# Reading the interface of a minibinder with a myoglobin-like protein

The target is a myoglobin-like protein from the lancelet Branchiostoma, possibly one domain of a longer chain.

Target sequence: MSLSAADKKAVSDSWAKMSKPSFQDAGERVFLKLLKKDSTKAMFKKFKDIPRERLAGNAALREHGGKVVQALDDFIKGLDGSGHETVRNVGRIHKAAGMTNDNINLMKPILLELLDEVGCGDAKAAWDKLWNLFMTVHGDGC

Starting minibinder, 65 residues: PVRYSSREKAELMYKALDYIPFFYDDDDDEDEDERDLRLLRRVAEQSPDYYPVYLDFRERYRRRR

The site includes a lysine-rich target loop (F44 to K48), a helical stretch from H64 to D74, and another from E85 to A97. The starting binder meets it mainly through helix 1, the long loop that follows, and helix 2.

All structures and outcomes here are computed predictions about the interface, not measurements. Each variant is made from and compared with the best design so far, called the reference. Edited positions always belong to the binder.

## M to F at position 13, F to W at position 22

What do bulkier aromatics do in helix 1 and the loop?

They are predicted to be damaging, and the reference stands. Binder F13 rests on target N89 and I93, as methionine does. W22 still lies among target V68, L72 and F134, but loses the backbone hydrogen bond to H94, a possible cost of the larger ring.

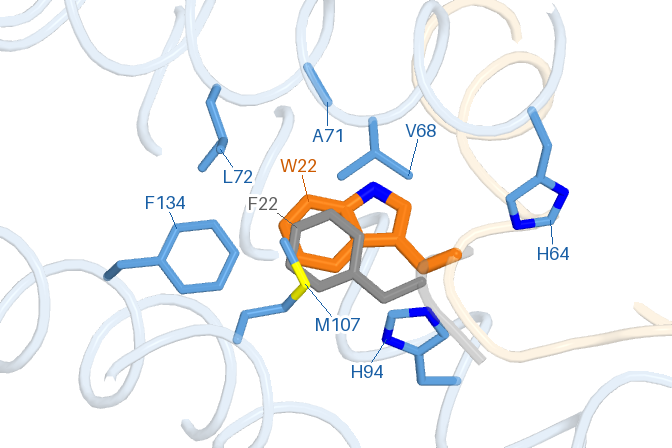
F to W at position 22, with the old side chain gray, the new one orange, and target residues including H64, V68 and H94 blue. In every panel, a dashed line is a polar contact in that particular model; a bond that most other predictions lack is treated as absent in the text.

## L to M at position 12, Y to I at position 24

How do these hydrophobic replacements fare?

The pair is predicted to be tolerated, leaving the reference unchanged. In helix 1, M12 keeps leucine's contact with target E85. In the loop, I24 only grazes target A97, suggesting that tyrosine's packing there matters little.

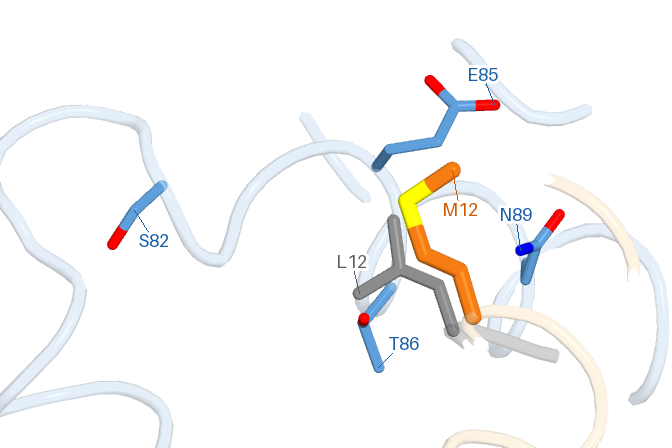
L to M at position 12, near target E85, T86 and N89.

## M to A at position 13, F to P at position 22

What follows when both side chains shrink?

The prediction is severely damaging. Binder A13 no longer reaches target I93. P22 touches target F44 and H64 but gives up phenylalanine's hydrophobic pocket and backbone hydrogen bonds. Proline restricts the backbone and lacks an amide hydrogen, though either edit could be responsible.

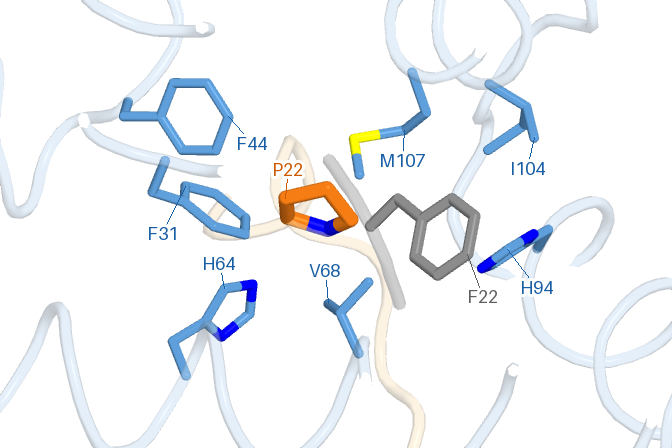
F to P at position 22, near target F44, H64 and H94.

## A to L at position 16, Y to H at position 19, F to M at position 23

How does redistributing bulk along helix 1 and the loop turn out?

It is predicted to be damaging. Binder L16 reaches more of the target, but H19 loses tyrosine's packing and its hydrogen bond to target D74. M23 retains only target M43 and M99 from a broad patch. These losses may outweigh the added packing.

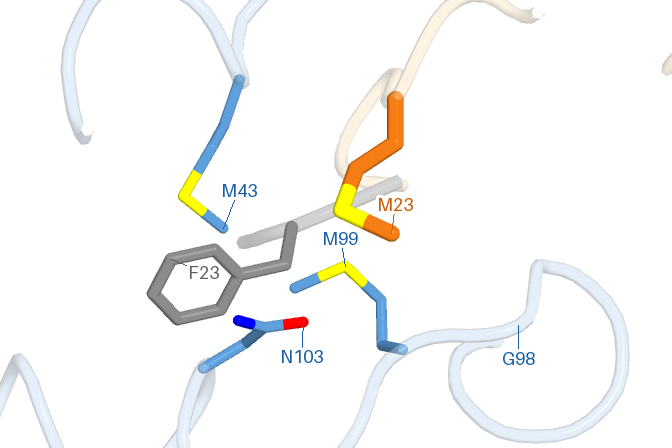
F to M at position 23, near target M43 and M99, with the old binder laid onto the new pose.

## Y to A at position 19, V to K at position 43

What happens with alanine in helix 1 and lysine in helix 2?

This variant is predicted to be severely damaging, and cannot be placed reliably on the target. In the reference, Y19 hydrogen-bonds to target D74 and V43 lies against target R92. Losing the ring, or setting a positive charge beside arginine, could each contribute.

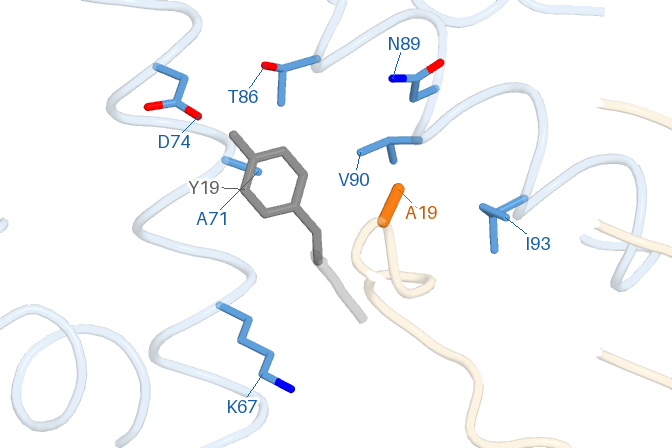
Y to A at position 19, with target A71, D74 and T86.

## F to L at position 23, D to N at position 26

Does the loop respond to losing a ring and a charge?

The edits are predicted to be tolerated, but are not kept. Binder L23 touches a smaller patch, target I104 and M107, while N26 stays peripheral. New contacts, including binder I20 against target I93, may compensate.

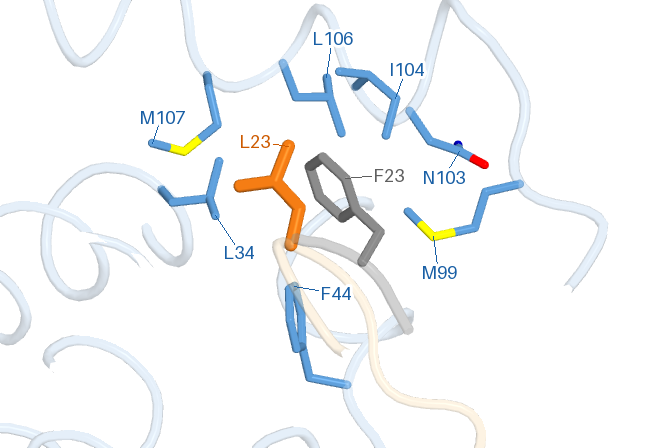
F to L at position 23, near target F44, I104 and M107.

## I to V at position 20, D to G at position 26

What comes of shortening these loop residues?

The result is predicted to be advantageous and becomes the reference. Binder V20 keeps isoleucine's contacts with target H64 and K67, and G26, like aspartate, hardly meets the target. Nearby, binder F23, Y24 and D25 gain packing on target M107, M99 and F44, respectively. Glycine's flexibility may let the loop settle, although neither edit is tested alone.

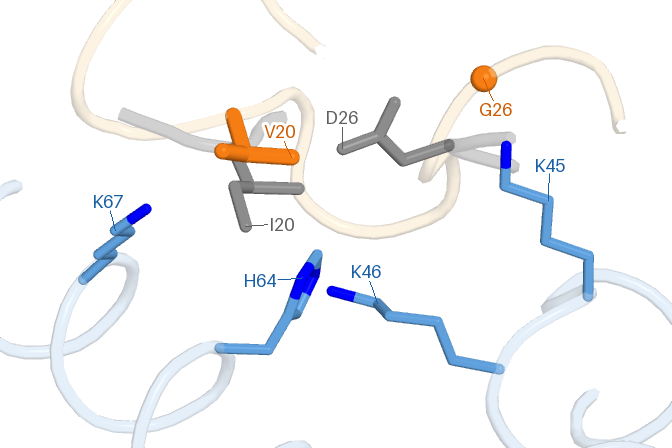
I to V at position 20 and D to G at position 26, with target K45, K46, H64 and K67.

## K to Q at position 15, F to M at position 23, L to F at position 39

How do edits spread over helix 1, the loop and helix 2 combine?

Together they are predicted to be damaging. Binder Q15 trades a salt bridge with target D74 for a hydrogen bond to T86, and M23 loses hydrophobic partners including target L34 and I104. F39 adds contact with target I93, apparently too little to compensate.

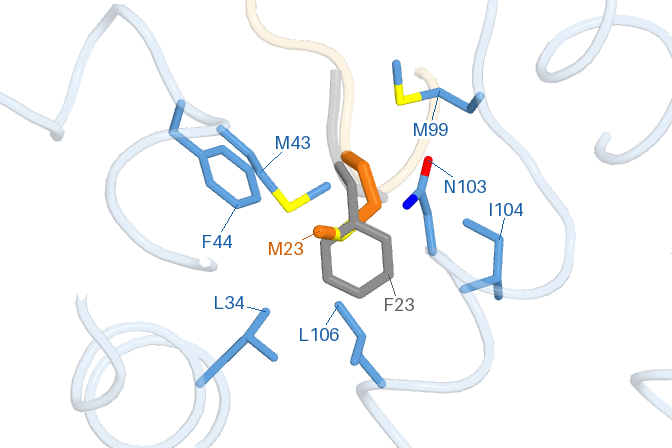
F to M at position 23, near target M43, F44 and M99.

## F to V at position 22, Y to S at position 24

What if two loop aromatics give way to small residues?

This is predicted to be advantageous, and both edits carry forward. Binder V22 gives up phenylalanine's pocket around target V68 and F134 and pairs backbone to backbone with K45. Where tyrosine leans on target A97 and M99, binder S24 hydrogen-bonds to the backbone of target A42, M43 and K45. The loop appears to rearrange, exchanging burial for polar bonds that a small hydroxyl can make at close range. Binder D18 also gains a salt bridge with target K67.

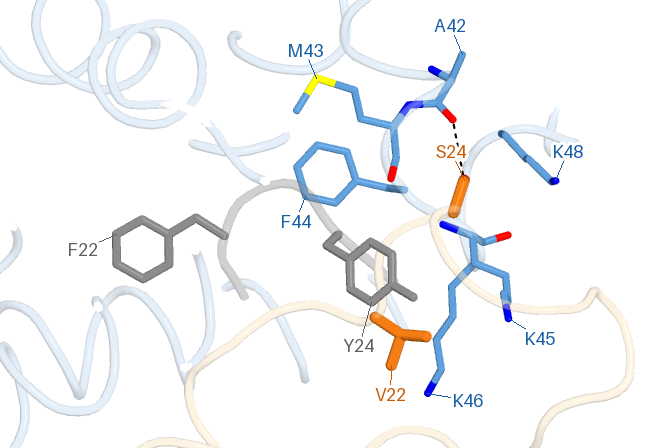
F to V at position 22 and Y to S at position 24, near target A42, M43 and K45, with the old binder laid onto the new pose.

## L to M at position 12, F to Y at position 23, D to I at position 36

What does a loop hydroxyl do alongside two helix edits?

The combination is predicted to be advantageous, making it the new reference. Binder Y23 keeps phenylalanine's packing on target F44, H94 and M99 and adds a hydrogen bond to H94. That bond is a plausible but unisolated cause. M12 still touches target E85, and position 36 has no stable target partner before or after.

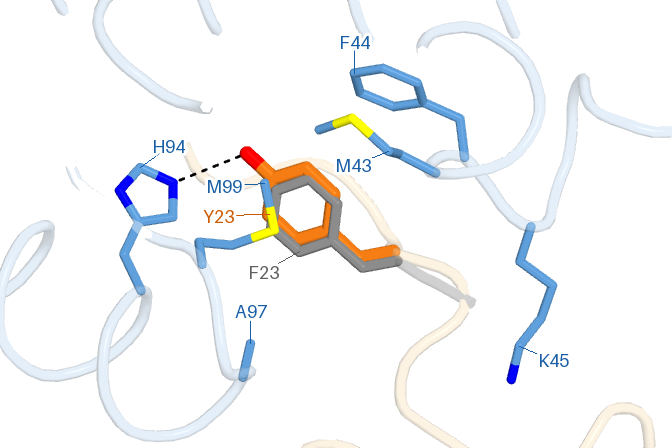
F to Y at position 23, near target F44, H94 and M99.

## Y to F at position 19, Y to L at position 23

How do nonpolar residues compare with these tyrosines?

They are predicted to be severely damaging. Binder F19 preserves the packing but cannot hydrogen-bond to target D74, while L23 loses both packing and bonding with target H94. This suggests that at least one hydroxyl matters.

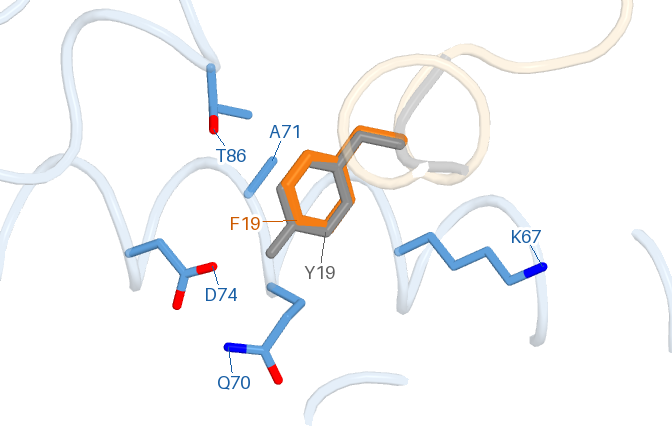
Y to F at position 19, near target Q70, A71 and D74.

## Y to K at position 19, Y to F at position 23

What about lysine and phenylalanine at the same positions?

Again the prediction is severely damaging. Despite its charge, binder K19 forms no salt bridge with target D74 and touches only A71. F23 loses target H94, and neighbouring binder S24 loses hydrogen bonds to the target backbone, so the disturbance seems to spread.

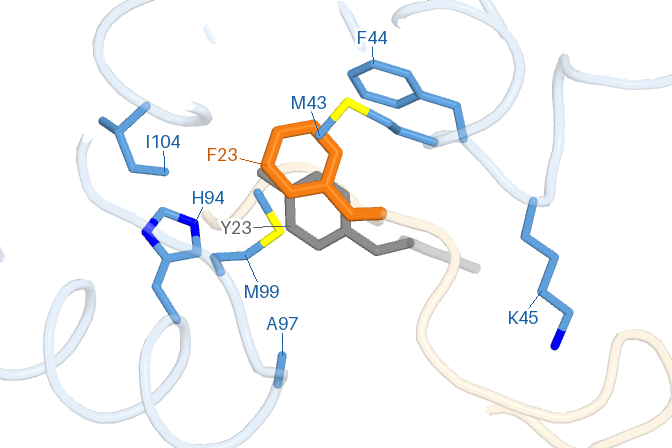
Y to F at position 23, near target F44, H94 and M99.

## D to E at position 28, Y to N at position 50

What follows from a longer loop acid and a smaller residue in helix 3?

The variant is predicted to be tolerated, and the reference stays. Binder E28 maintains the salt bridge with target K48. N50 loses tyrosine's hydrogen bonds to target E85 and N89, which seem dispensable in this pairing.

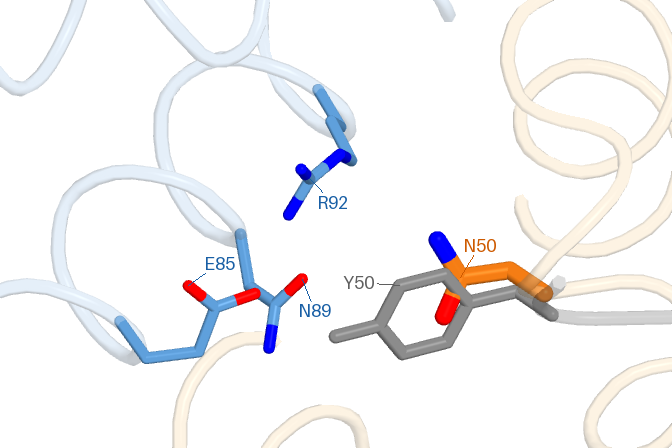
Y to N at position 50, near target E85, N89 and R92.

## Y to N at position 4, D to E at position 27

Do edits near the N-terminus and in the long loop shift the outcome?

Their predicted effect is neutral, and neither is kept. Binder N4 loses tyrosine's contact with target E85. E27 retains the hydrogen bond to target K45, which uses the binder's backbone and so probably depends little on side-chain length.

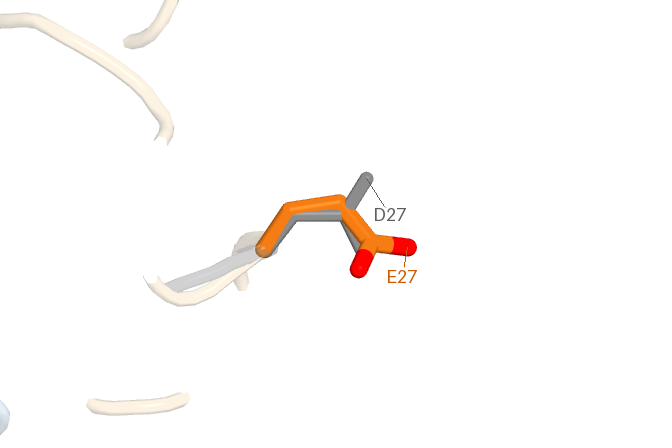
D to E at position 27, with no target residue close enough to be drawn.

## D to L at position 18, V to A at position 43

What happens when helix 1 loses a charge and helix 2 loses bulk?

The pair is predicted to be severely damaging, with no dependable bound arrangement. Leucine cannot reproduce D18's salt bridge with target K67, and alanine offers less surface than valine to target R92 and I93. Either loss could matter.

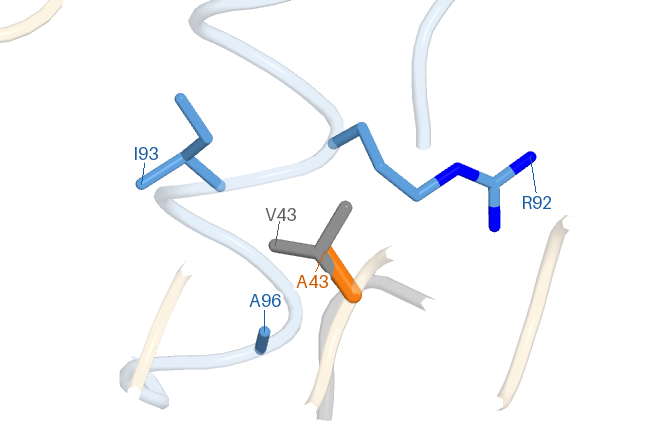
V to A at position 43, with target R92, I93 and A96.

## E to D at position 32, R to F at position 42

How does helix 2 take a shorter acid and a new ring?

The edits are predicted to be tolerated, without replacing the reference. Position 32 has no lasting target contact either way. Binder F42 loses arginine's hydrogen bond to the backbone of target A96 but lies against K95 and A96, perhaps an even trade.

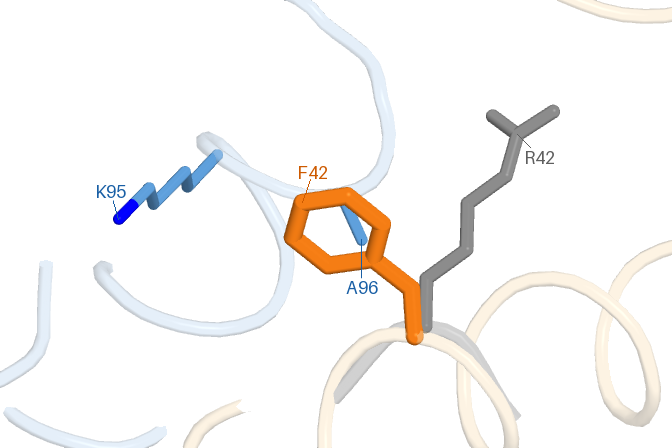
R to F at position 42, near target K95 and A96.

## M to L at position 13, V to I at position 22, G to K at position 26

What do two conservative swaps and a loop lysine produce?

The variant is predicted to be damaging. Binder L13 and I22 keep their predecessors' contacts and K26 finds no stable partner, so the edited residues explain little. Binder S24 and D27 lose hydrogen bonds to target M43 and K45, possibly reflecting a changed loop shape.

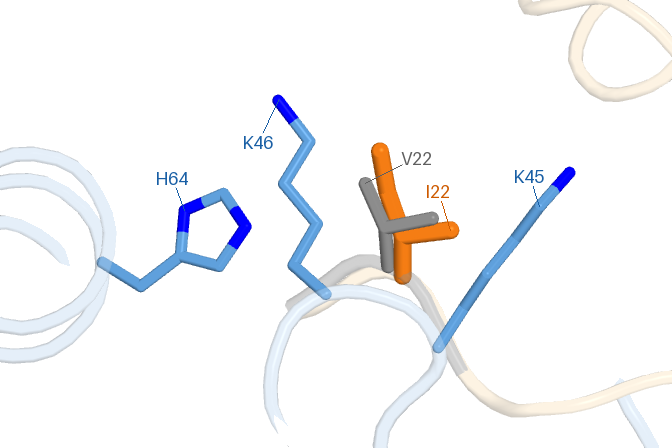
V to I at position 22, near target K45, K46 and H64.

## V to I at position 20, G to A at position 26, V to F at position 43

What is the effect of enlarging all three residues?

It is predicted to be severely damaging, and the binder's placement becomes uncertain. In the reference, V20 fits against target V90 and I93, and V43 against target R92 and I93. Crowding there, or losing glycine's flexibility, might be responsible.

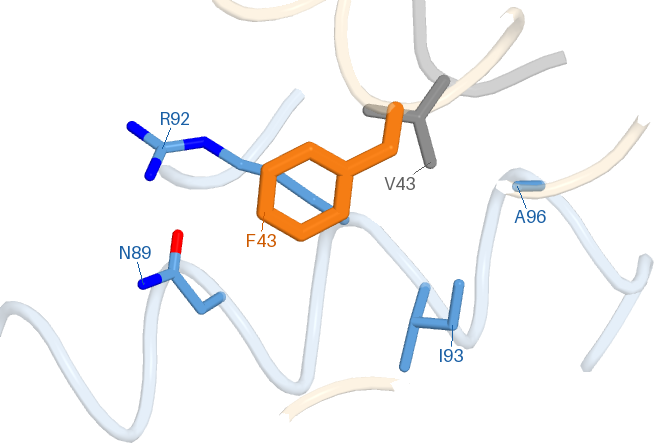
V to F at position 43, with target N89, R92 and I93.

## Y to E at position 4, L to F at position 17

How do an acid near the N-terminus and a ring in helix 1 fare?

They are predicted to be tolerated, and the reference holds. Binder E4 loses contact with target E85, again suggesting that position 4 contributes little. F17 rests on target I93, as leucine does.

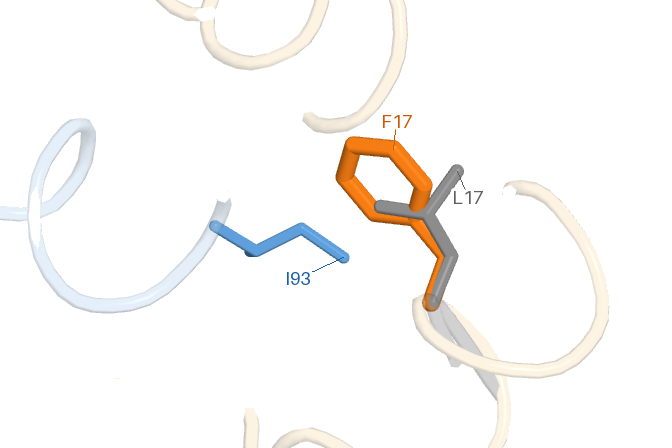
L to F at position 17, beside target I93.

## The resulting design

The best design overall is: PVRYSSREKAEMMYKALDYVPVYSDGDDDEDEDERILRLLRRVAEQSPDYYPVYLDFRERYRRRR

It carries M12, V20, V22, Y23, S24, G26 and I36. Its interface is confidently modelled and is predicted to be far better than the starting one.

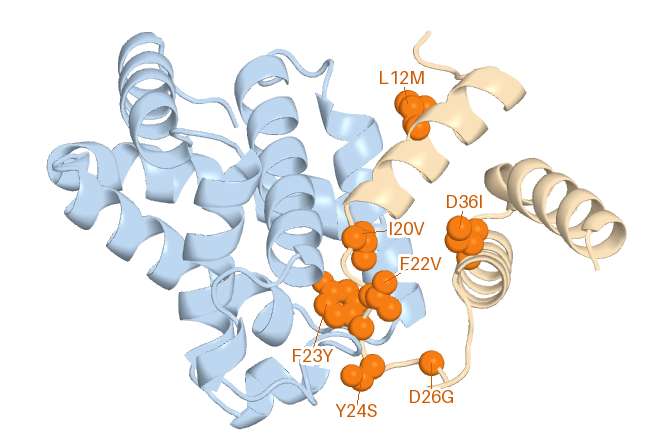
The final complex, with the target pale blue, the binder pale orange, and side chains that differ from the start as orange spheres.

## What this target wants from a binder

The predictions favor tyrosines at binder positions 19 and 23, combining ring packing with hydrogen bonds to target D74 and H94. They also favor small loop residues: V22 and S24 bonding to the target backbone between A42 and K45, with glycine at position 26. Compact hydrophobic side chains at positions 20 and 43 suit the surface around target I93, while binder K15, D18, D28 and E30 complement the charges of target D74, K67, K48 and K45, respectively.

Binder positions 4, 17, 42 and 50 appear more permissive. Because edits come in groups, individual preferences remain inferences, but the predictions disfavor replacing Y19 or Y23, removing the charges at positions 15 and 18, and making position 43 smaller, bulkier or positively charged.